# Reading a minibinder interface on an EthD family reductase

The starting design, a 69-residue minibinder, laid two helices against an EthD family reductase from Pseudomonadota. All structures and binding effects described here were computed, and none was measured.

Target sequence: MFKAVVMIKRKPGMSMEEFINYYETRHAPLGASKVPNLKRYVRHFIRPYGNAVYGADAEPPYDVLTEIWFDDQADFERGMAYLTEPETAAIIGADEEMLFDKSSIRFMLMEDHETTVPLAR

Starting binder: SEAALRYAGYLVQALGEAKDLYVRLLKMKAANPTPEVERQIEETVATLRQIHKDFPSHADQVDEEARAQ

Backbone model:
């Protein structure tokens, strides 16, 4: 499996609740419809937790971490190539303006390291 | 390879920039169509097509390597 990660801030003036609602009901279904070879499409919305415990003024650097998964790098490239079709690019790009601060978008690859936790035998 | 991965990253960035420009140009055309806006639209579409060609080339190379293994 090949994982790409996108870190994004919501559009200025949009509440987190409005952002989650738009992303889940409009943008995510639209994006999935335009990239038919997606294997997983996961949004991790970031919420402050226990401000009194971890700091009242700590602001997260992004509002969402989005994962997209493909079989391998070649399949990821085929997935991205779907978005180069001009009508698709226009549709996706216009929809991104409805919910994202587009200058905040950071596309990243991950190198995953895992520790196997003990299990009962 | 690392070089192929970095190149794919450049293509994704180029795609994002071309997509943003295209949306802005389509809005400009809707508001005030001019020959210059039309020319920039054609250039941006050509950019999207070039990015598309570059992606499949990488995919084809990876497929050939996999079959050779």
């Amino acid at each position: 499996m090949f994982k790409a990660v996108v870190m994004i801030k919501r559009k200025p003036g949009m509440s987190m609740e409005e952002f989650i609602n738009y992303y889940e009901t409009r943008h995510a279904p639209l994006g999935a419809s335009k990239v038919p070879n997606l294997k997983r499409y996961v949004r991790h919305f970031i919420r402050p937790y226990g401000n009194a415990v971890y700091g009242a003024d700590a602001e997260p650097p992004y509002d969402v971490l989005t994962e997209i998964w493909f079989d391998d790098q070649a399949d990821f490239e085929r997935g991205m190539a779907y978005l180069t079709e001009p009508e698709t690019a226009a549709i996706i790009g216009a929809d991104e303006e409805m919910l994202f601060d587009k200058s905040s978008i950071r596309f990243m690859l991950m190198e995953d390291h895992e520790t196997t936790v003990p299990l009962a035998r | 390879s690392e070089a192929a991965l970095r190149y794919a990253g450049y293509l994704v960035q180029a795609l994002g920039e071309a997509k943003d420009l295209y949306v802005r140009l389509l809005k400009m055309k809707a508001a005030n169509p001019t020959p210059e806006v039309e020319r920039q639209i054609e250039e941006t579409v050509a950019t999207l097509r070039q990015i598309h060609k570059d992606f499949p080339s990488h995919a084809d190379q990876v497929d050939e390597e996999a079959r050779a293994q």

On the binder's first helix, Leu5, Val12 and Leu15 covered a largely nonpolar stretch that included target Phe2, Phe76, Met80, Leu83, Phe107 and Leu109. Further along, binder Lys19, Asp20 and Lys27 formed salt bridges with target Glu96, Lys102 and Glu97, respectively. The second helix set Leu48, His52 and Phe55 along the target surface between Glu77 and Ala89.

Each step made several swaps in the working design, the best so far, which was replaced only when a variant improved on it.

## Step 1: Leu48Pro/Ala59Pro

In the Leu48Pro/Ala59Pro variant, predicted recognition of the target was far poorer. Binder Leu48 had rested against target Thr84, Pro86 and Ala89, while Ala59 had no steady partner. The variant could not be placed reliably. Proline lacks a backbone NH for helical hydrogen bonding, so these swaps probably disrupted the second helix.

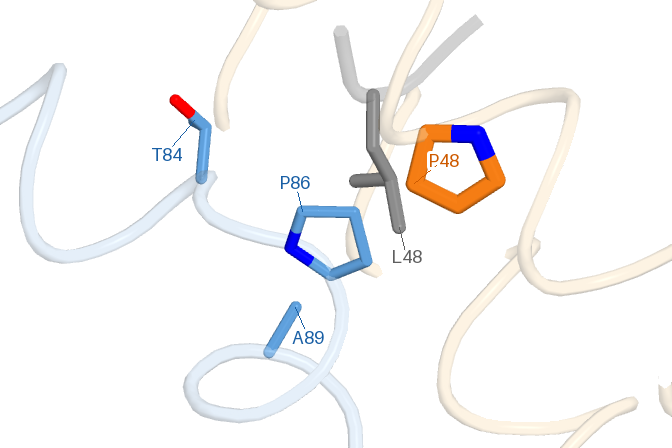
Leu48Pro near target Thr84, Pro86 and Ala89, with the old side chain gray, the new one orange and target residues blue. Dashes in these pictures mark polar contacts in a single prediction; a bond that most other predictions lack is treated as absent in the text.

## Step 2: Leu48Phe/His52Arg

The binder bearing Leu48Phe/His52Arg was predicted to engage the target about as tightly as the working design. Phenylalanine kept leucine's nonpolar contacts. Arginine gave up histidine's hold on target Ala81, but preserved the hydrogen bond to Thr84 and added a salt bridge with Glu85, apparently an even trade.

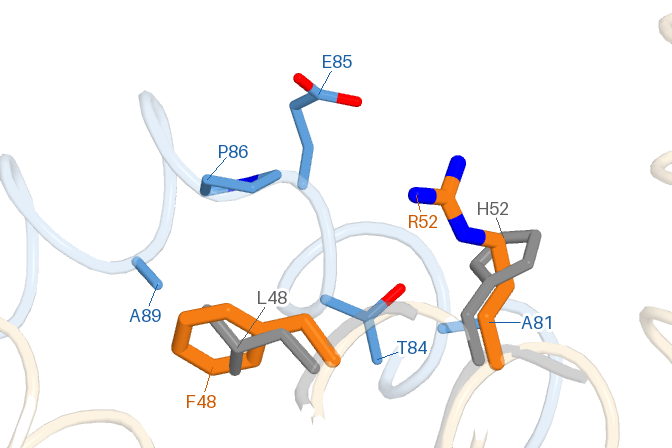
His52Arg and Leu48Phe with target Ala81, Thr84, Glu85, Pro86 and Ala89.

## Step 3: Leu15Asn/His52Trp

The Leu15Asn/His52Trp variant was computed to be much the weaker binder, and its position on the target was uncertain. Binder Leu15 had lain against target Leu83 and Thr84, where a polar asparagine may be costly to bury. Tryptophan may also have been too bulky to reproduce His52's hydrogen bonds.

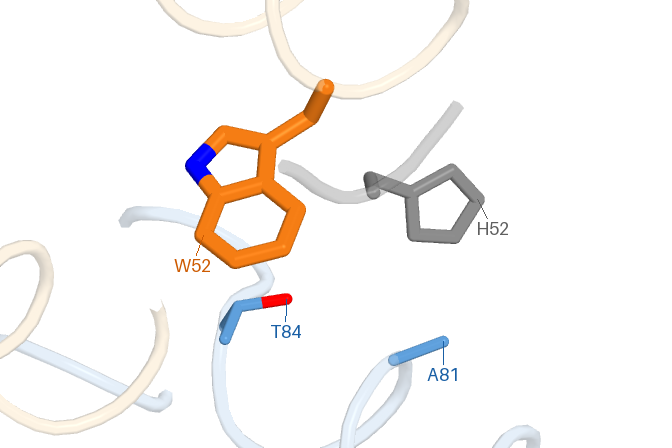
His52Trp beside target Ala81 and Thr84.

## Step 4: Val12Arg/Leu15Tyr/His58Asn

With Val12Arg/Leu15Tyr/His58Asn, modelled recognition was far poorer, and no dependable binding arrangement emerged. Binder Val12 had faced target Phe76, Met80 and Phe107, an unlikely home for a charge. Tyrosine added bulk and a hydroxyl at neighboring position 15. His58 had only grazed target Glu77, so the first two swaps were the likelier causes.

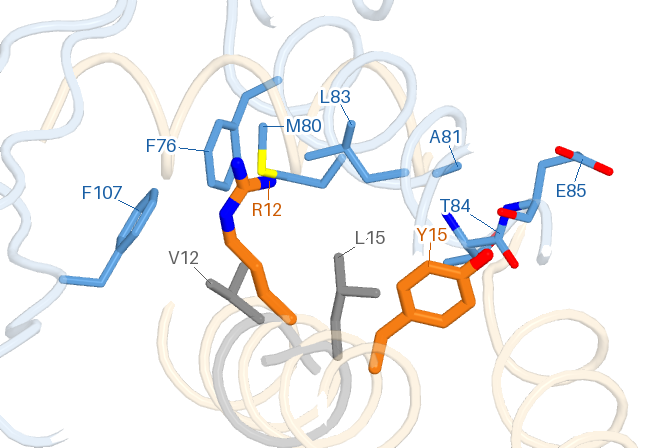
Leu15Tyr and Val12Arg, overlaid on the earlier design's pose, near target Phe76, Met80, Leu83, Thr84 and Phe107.

## Step 5: Ala4Ser/Val12Trp

The binder bearing Ala4Ser/Val12Trp was predicted to engage the target more tightly, and it became the working design. Serine retained the backbone hydrogen bond to target Gln73 and added one through its side chain. Tryptophan kept target Met80 and Phe107 but lost Phe76.

Elsewhere, binder Pro56 reached target Ala81, His58 hydrogen-bonded to Glu77, and Ala59 met Ala74, although Leu48 left Thr84. The gain could not be assigned to either swap alone.

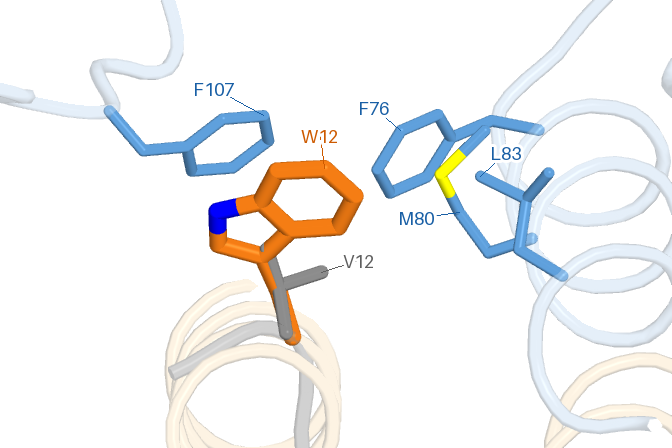
Val12Trp among target Phe76, Met80, Leu83 and Phe107.

## Step 6: Leu15Val/Leu48Glu

Built from the new working design, Leu15Val/Leu48Glu was expected to be a far weaker binder. It found no convincing placement. Valine is shorter than leucine and less suited to helices, and may not have reached target Leu83. Glutamate brought a charge to a position that had covered nonpolar target Pro86 and Ala89.

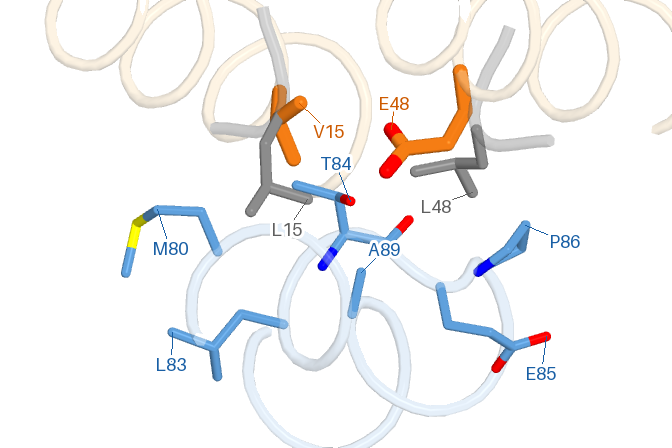
Leu15Val and Leu48Glu near target Met80, Leu83, Thr84, Pro86 and Ala89.

## Step 7: Lys27Arg/Leu48Tyr

In the Lys27Arg/Leu48Tyr variant, predicted recognition fell sharply. Arginine did not hold lysine's salt bridge with target Glu97. Tyrosine kept target Pro86 and hydrogen-bonded to the Thr84 backbone, but lost Ala89, while binder Leu15 came away from target Leu83. Since phenylalanine had been tolerated at 48, the hydroxyl may have shifted the fit.

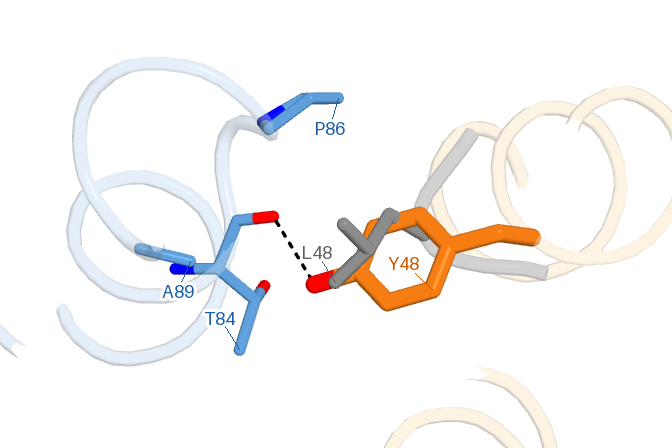
Leu48Tyr with target Thr84, Pro86 and Ala89.

## Step 8: Leu5Tyr/Ala59Val

The binder bearing Leu5Tyr/Ala59Val was modelled as engaging far less tightly than the working design. Of leucine's partners, target Phe2, Gln73 and Leu109, tyrosine kept only Leu109. Valine lost alanine's contacts with target Ala74, Glu77 and Arg78, and the salt bridge from binder Asp60 to Arg78 disappeared. Added bulk probably held this end of the binder away.

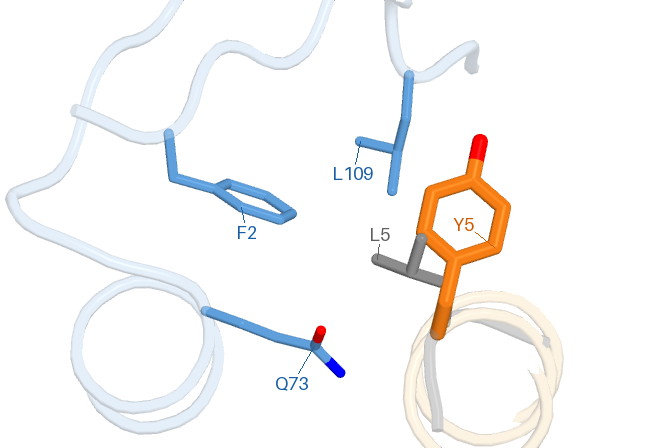
Leu5Tyr near target Phe2, Gln73 and Leu109.

## Step 9: Leu15Ala/His52Leu

The Leu15Ala/His52Leu variant was predicted to be the weaker binder. Alanine still touched target Thr84 but fell short of Leu83. Leucine at 52 lay against target Ala81 and Glu85, yet its side chain could not replace histidine's hydrogen bonds to Ala81 and Thr84. Either loss could have contributed.

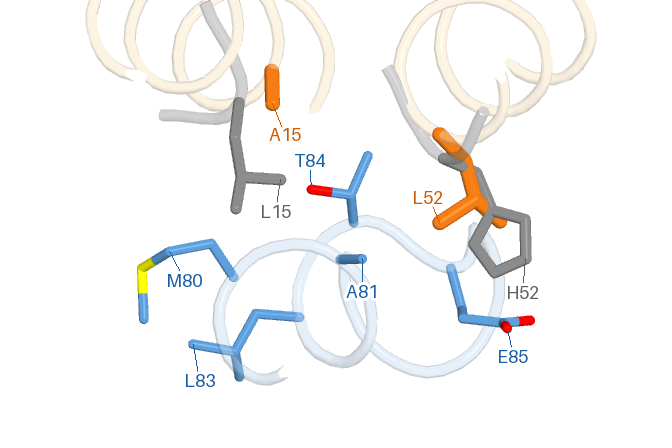
His52Leu and Leu15Ala with target Met80, Ala81, Leu83, Thr84 and Glu85.

## Step 10: Ala8Leu/Ala59Val

With Ala8Leu/Ala59Val, computed recognition was poorer. Alanine at 8 had touched only target Glu77, and leucine also reached Gln73, Phe76 and Leu109. However, binder Ser4 lost its backbone hydrogen bond to Gln73, and Val59 again had no steady partner. New contacts at one position did not guarantee a better interface overall.

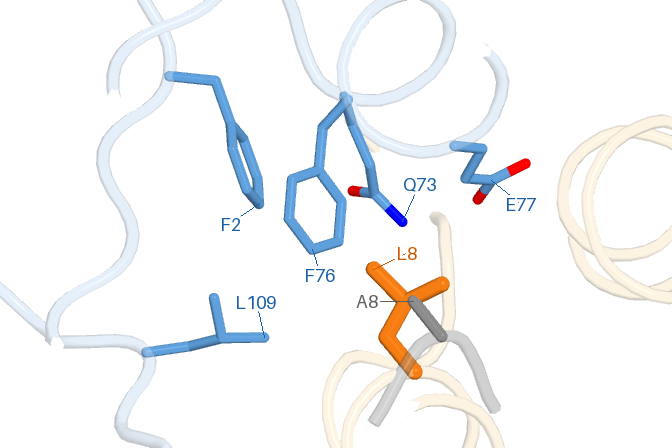
Ala8Leu among target Phe2, Gln73, Phe76, Glu77 and Leu109.

## Step 11: Leu5Lys/Phe55Tyr

The binder bearing Leu5Lys/Phe55Tyr was expected to engage the target far less tightly. Tyrosine preserved phenylalanine's contacts with target Glu77, Met80, Ala81 and Thr84. Lysine abandoned target Phe2 and Leu109 and merely brushed Gln73, and other first-helix contacts loosened. A charge at this nonpolar patch was the likelier problem, though the hydroxyl at 55 was not tested separately.

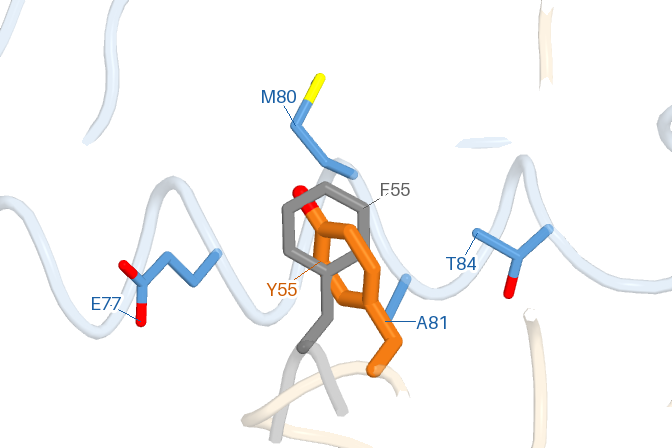
Phe55Tyr against target Glu77, Met80, Ala81 and Thr84.

## Step 12: Leu5Gln/Lys19Phe

The Leu5Gln/Lys19Phe variant was predicted to be much the weaker binder, with no trustworthy placement. Glutamine made position 5 polar. Binder Lys19 had lain along target Ala89 and Gly93 while pairing with Glu96, despite the like charge of target Lys102 nearby. A rigid, uncharged phenylalanine could not supply that salt bridge.

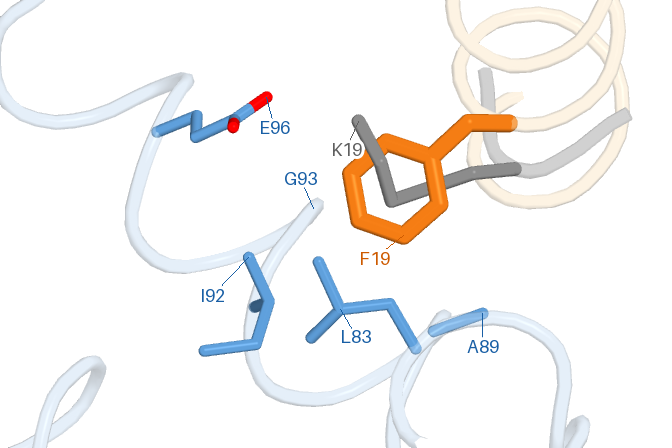
Lys19Phe near target Leu83, Ala89, Ile92, Gly93 and Glu96.

## Step 13: Trp12Val/Lys27Arg/Pro56Leu

In the Trp12Val/Lys27Arg/Pro56Leu variant, predicted recognition was better, and it became the working design, with Ser4 retained. The restored valine touched target Phe76 and Phe107, giving up tryptophan's contact with Met80. Arginine held the Glu97 salt bridge this time, suggesting that its loss in step 7 depended on context.

Leucine at 56 kept target Ala81 and added Arg78, and removing a proline may have steadied the helix. Binder Leu48 also regained target Thr84. No single swap was isolated as the cause.

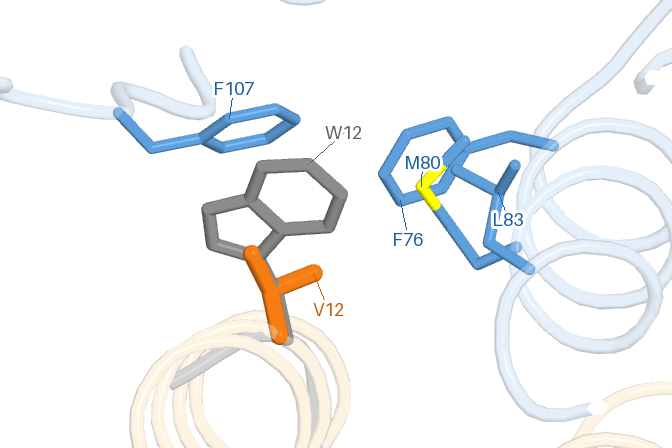
Trp12Val among target Phe76, Met80, Leu83 and Phe107.

## Step 14: Leu5Gln/Asp20Asn

The binder bearing Leu5Gln/Asp20Asn was computed to engage about as tightly as the new working design. Glutamine kept target Leu109 but lost Phe2. Asparagine exchanged the salt bridge with target Lys102 for a hydrogen bond and removed a like charge near Glu96. Tolerance of Gln5 here pointed toward Lys19Phe as the main trouble in step 12, although the backgrounds differed.

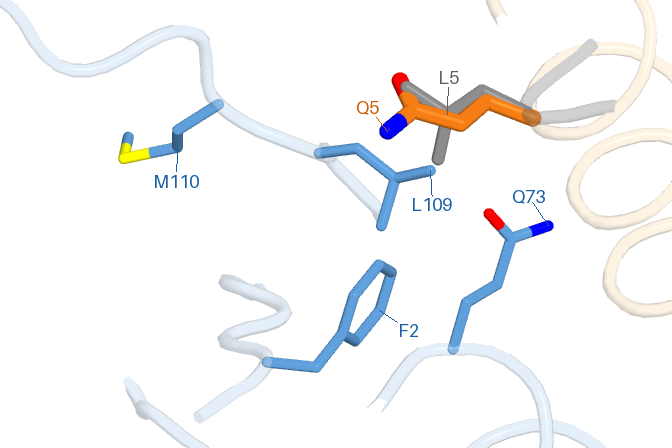
Leu5Gln near target Phe2, Gln73, Leu109 and Met110.

## Step 15: Tyr22Leu/Ala59Asp

The Tyr22Leu/Ala59Asp variant was modelled as the weaker binder. Tyrosine had spanned target Pro86 and Ala90, whereas leucine reached only Pro86. Aspartate hardly met target Ala74 and formed no salt bridge with Arg78, while binder Asp60 lost its own. As with valine, a larger side chain at 59 seemed to fit poorly.

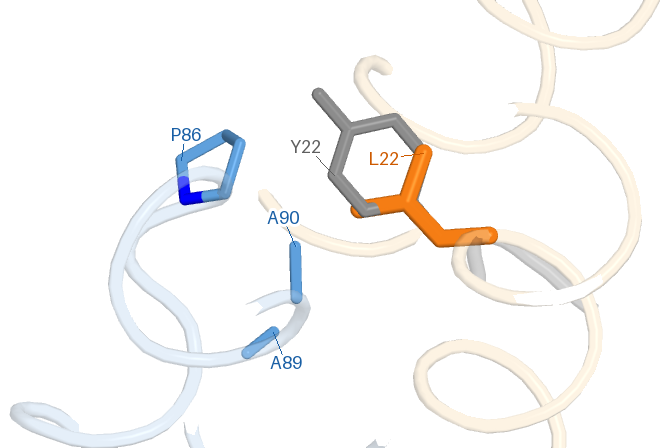
Tyr22Leu beside target Pro86, Ala89 and Ala90.

## Step 16: Val45Leu/Val62Met

With Val45Leu/Val62Met, predicted recognition was essentially intact. Leucine touched target Pro86 as valine had, and methionine added target Glu77 to the existing Gln73 and Ala74 contacts. Meanwhile, binder Leu48 lost target Pro86 and Ala89, which may have offset any benefit.

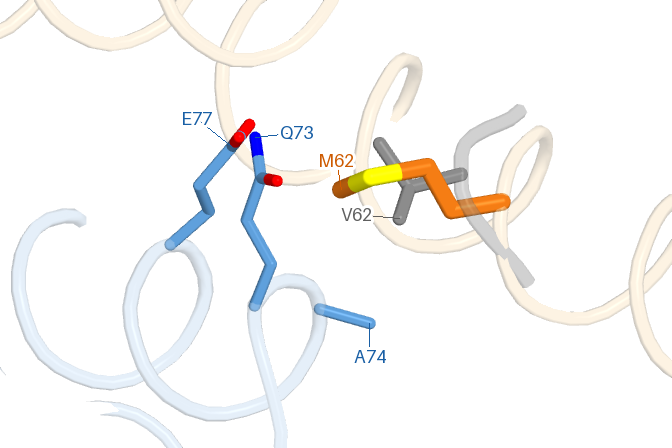
Val62Met with target Gln73, Ala74 and Glu77.

## Step 17: Leu11Arg/Asp63Gln

The binder bearing Leu11Arg/Asp63Gln was expected to engage about as tightly as the working design. Leu11 had only skimmed target Glu77, and arginine found no lasting partner. Glutamine replaced a salt bridge to target Arg78 with a hydrogen bond while removing a like charge near target Asp72. As at position 20, weaker attraction may have been balanced by less repulsion.

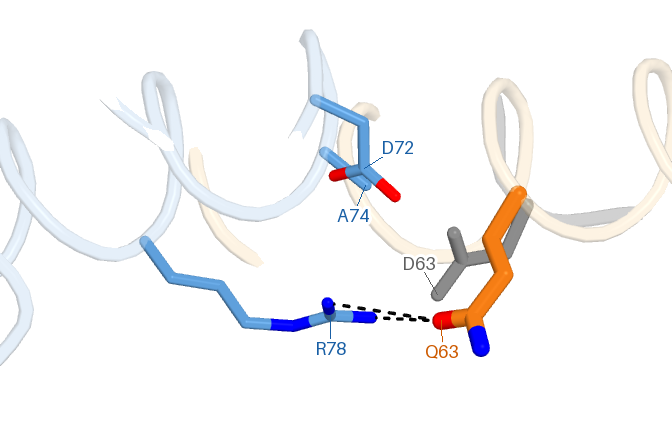
Asp63Gln near target Asp72, Ala74 and Arg78.

## Step 18: Leu11Met/His52Arg

The Leu11Met/His52Arg variant was predicted to be neither clearly stronger nor weaker. Methionine stayed at the margin of the interface, as leucine had. Arginine kept the hydrogen bond to the target Ala81 backbone and still touched Thr84, but no longer hydrogen-bonded to it. Together with step 2, this suggested that position 52 accepted a flexible donor to either partner.

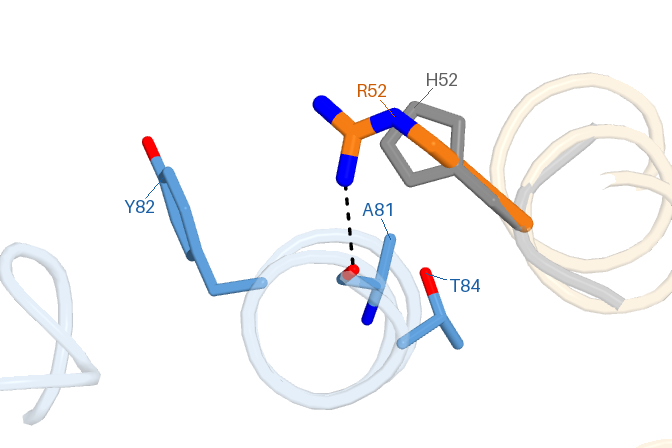
His52Arg beside target Ala81, Tyr82 and Thr84.

## The final design

The best design came from step 13 and differed from the start by Ala4Ser/Lys27Arg/Pro56Leu. It was predicted to bind far better than the starting design, with a confidently modelled interface.

Final binder: SEASLRYAGYLVQALGEAKDLYVRLLRMKAANPTPEVERQIEETVATLRQIHKDFLSHADQVDEEARAQ

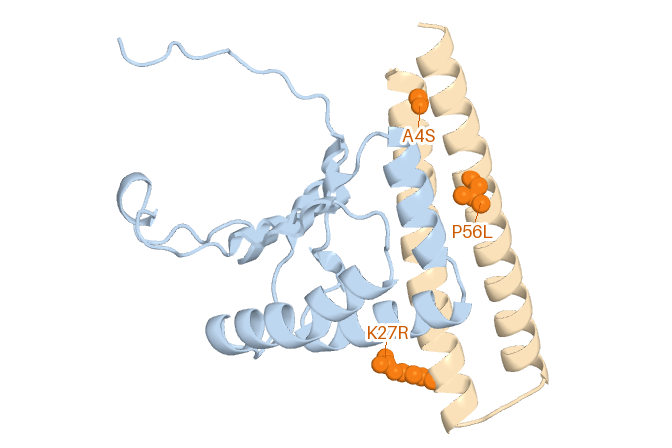
The final complex, with the target pale blue, the binder pale orange and side chains that differ from the start as orange spheres.

## What this target wants from a binder

Because swaps came in groups, preferences at single positions remained inferences. The predictions favored a nonpolar core: binder Val12 against target Phe76 and Phe107, Leu15 against Leu83 and Thr84, Phe55 over Met80 and Ala81, and leucine or phenylalanine at 48 beside Pro86 and Ala89. Tryptophan was also accommodated at 12. Binder Leu5 covered target Phe2 and Leu109, with glutamine tolerated in one setting, and Tyr22 covered Pro86 and Ala90.

Around that core, the predictions favored histidine or arginine at binder position 52 to donate hydrogen bonds to target Ala81 or Thr84, Lys19 facing Glu96, and a positive charge at 27 facing Glu97. Ser4 beside target Gln73 and Leu56 beside Arg78 and Ala81 each arrived with a predicted gain, and small alanines suited binder positions 8 and 59. Positions 11, 20, 45, 62 and 63 appeared more forgiving.

The changes to avoid, on these predictions, were new prolines in the second helix, charges at binder positions 5, 12 or 48, and tyrosine at 5 or 48. Every variant that replaced Leu15 or Ala59 was also computed to bind less well.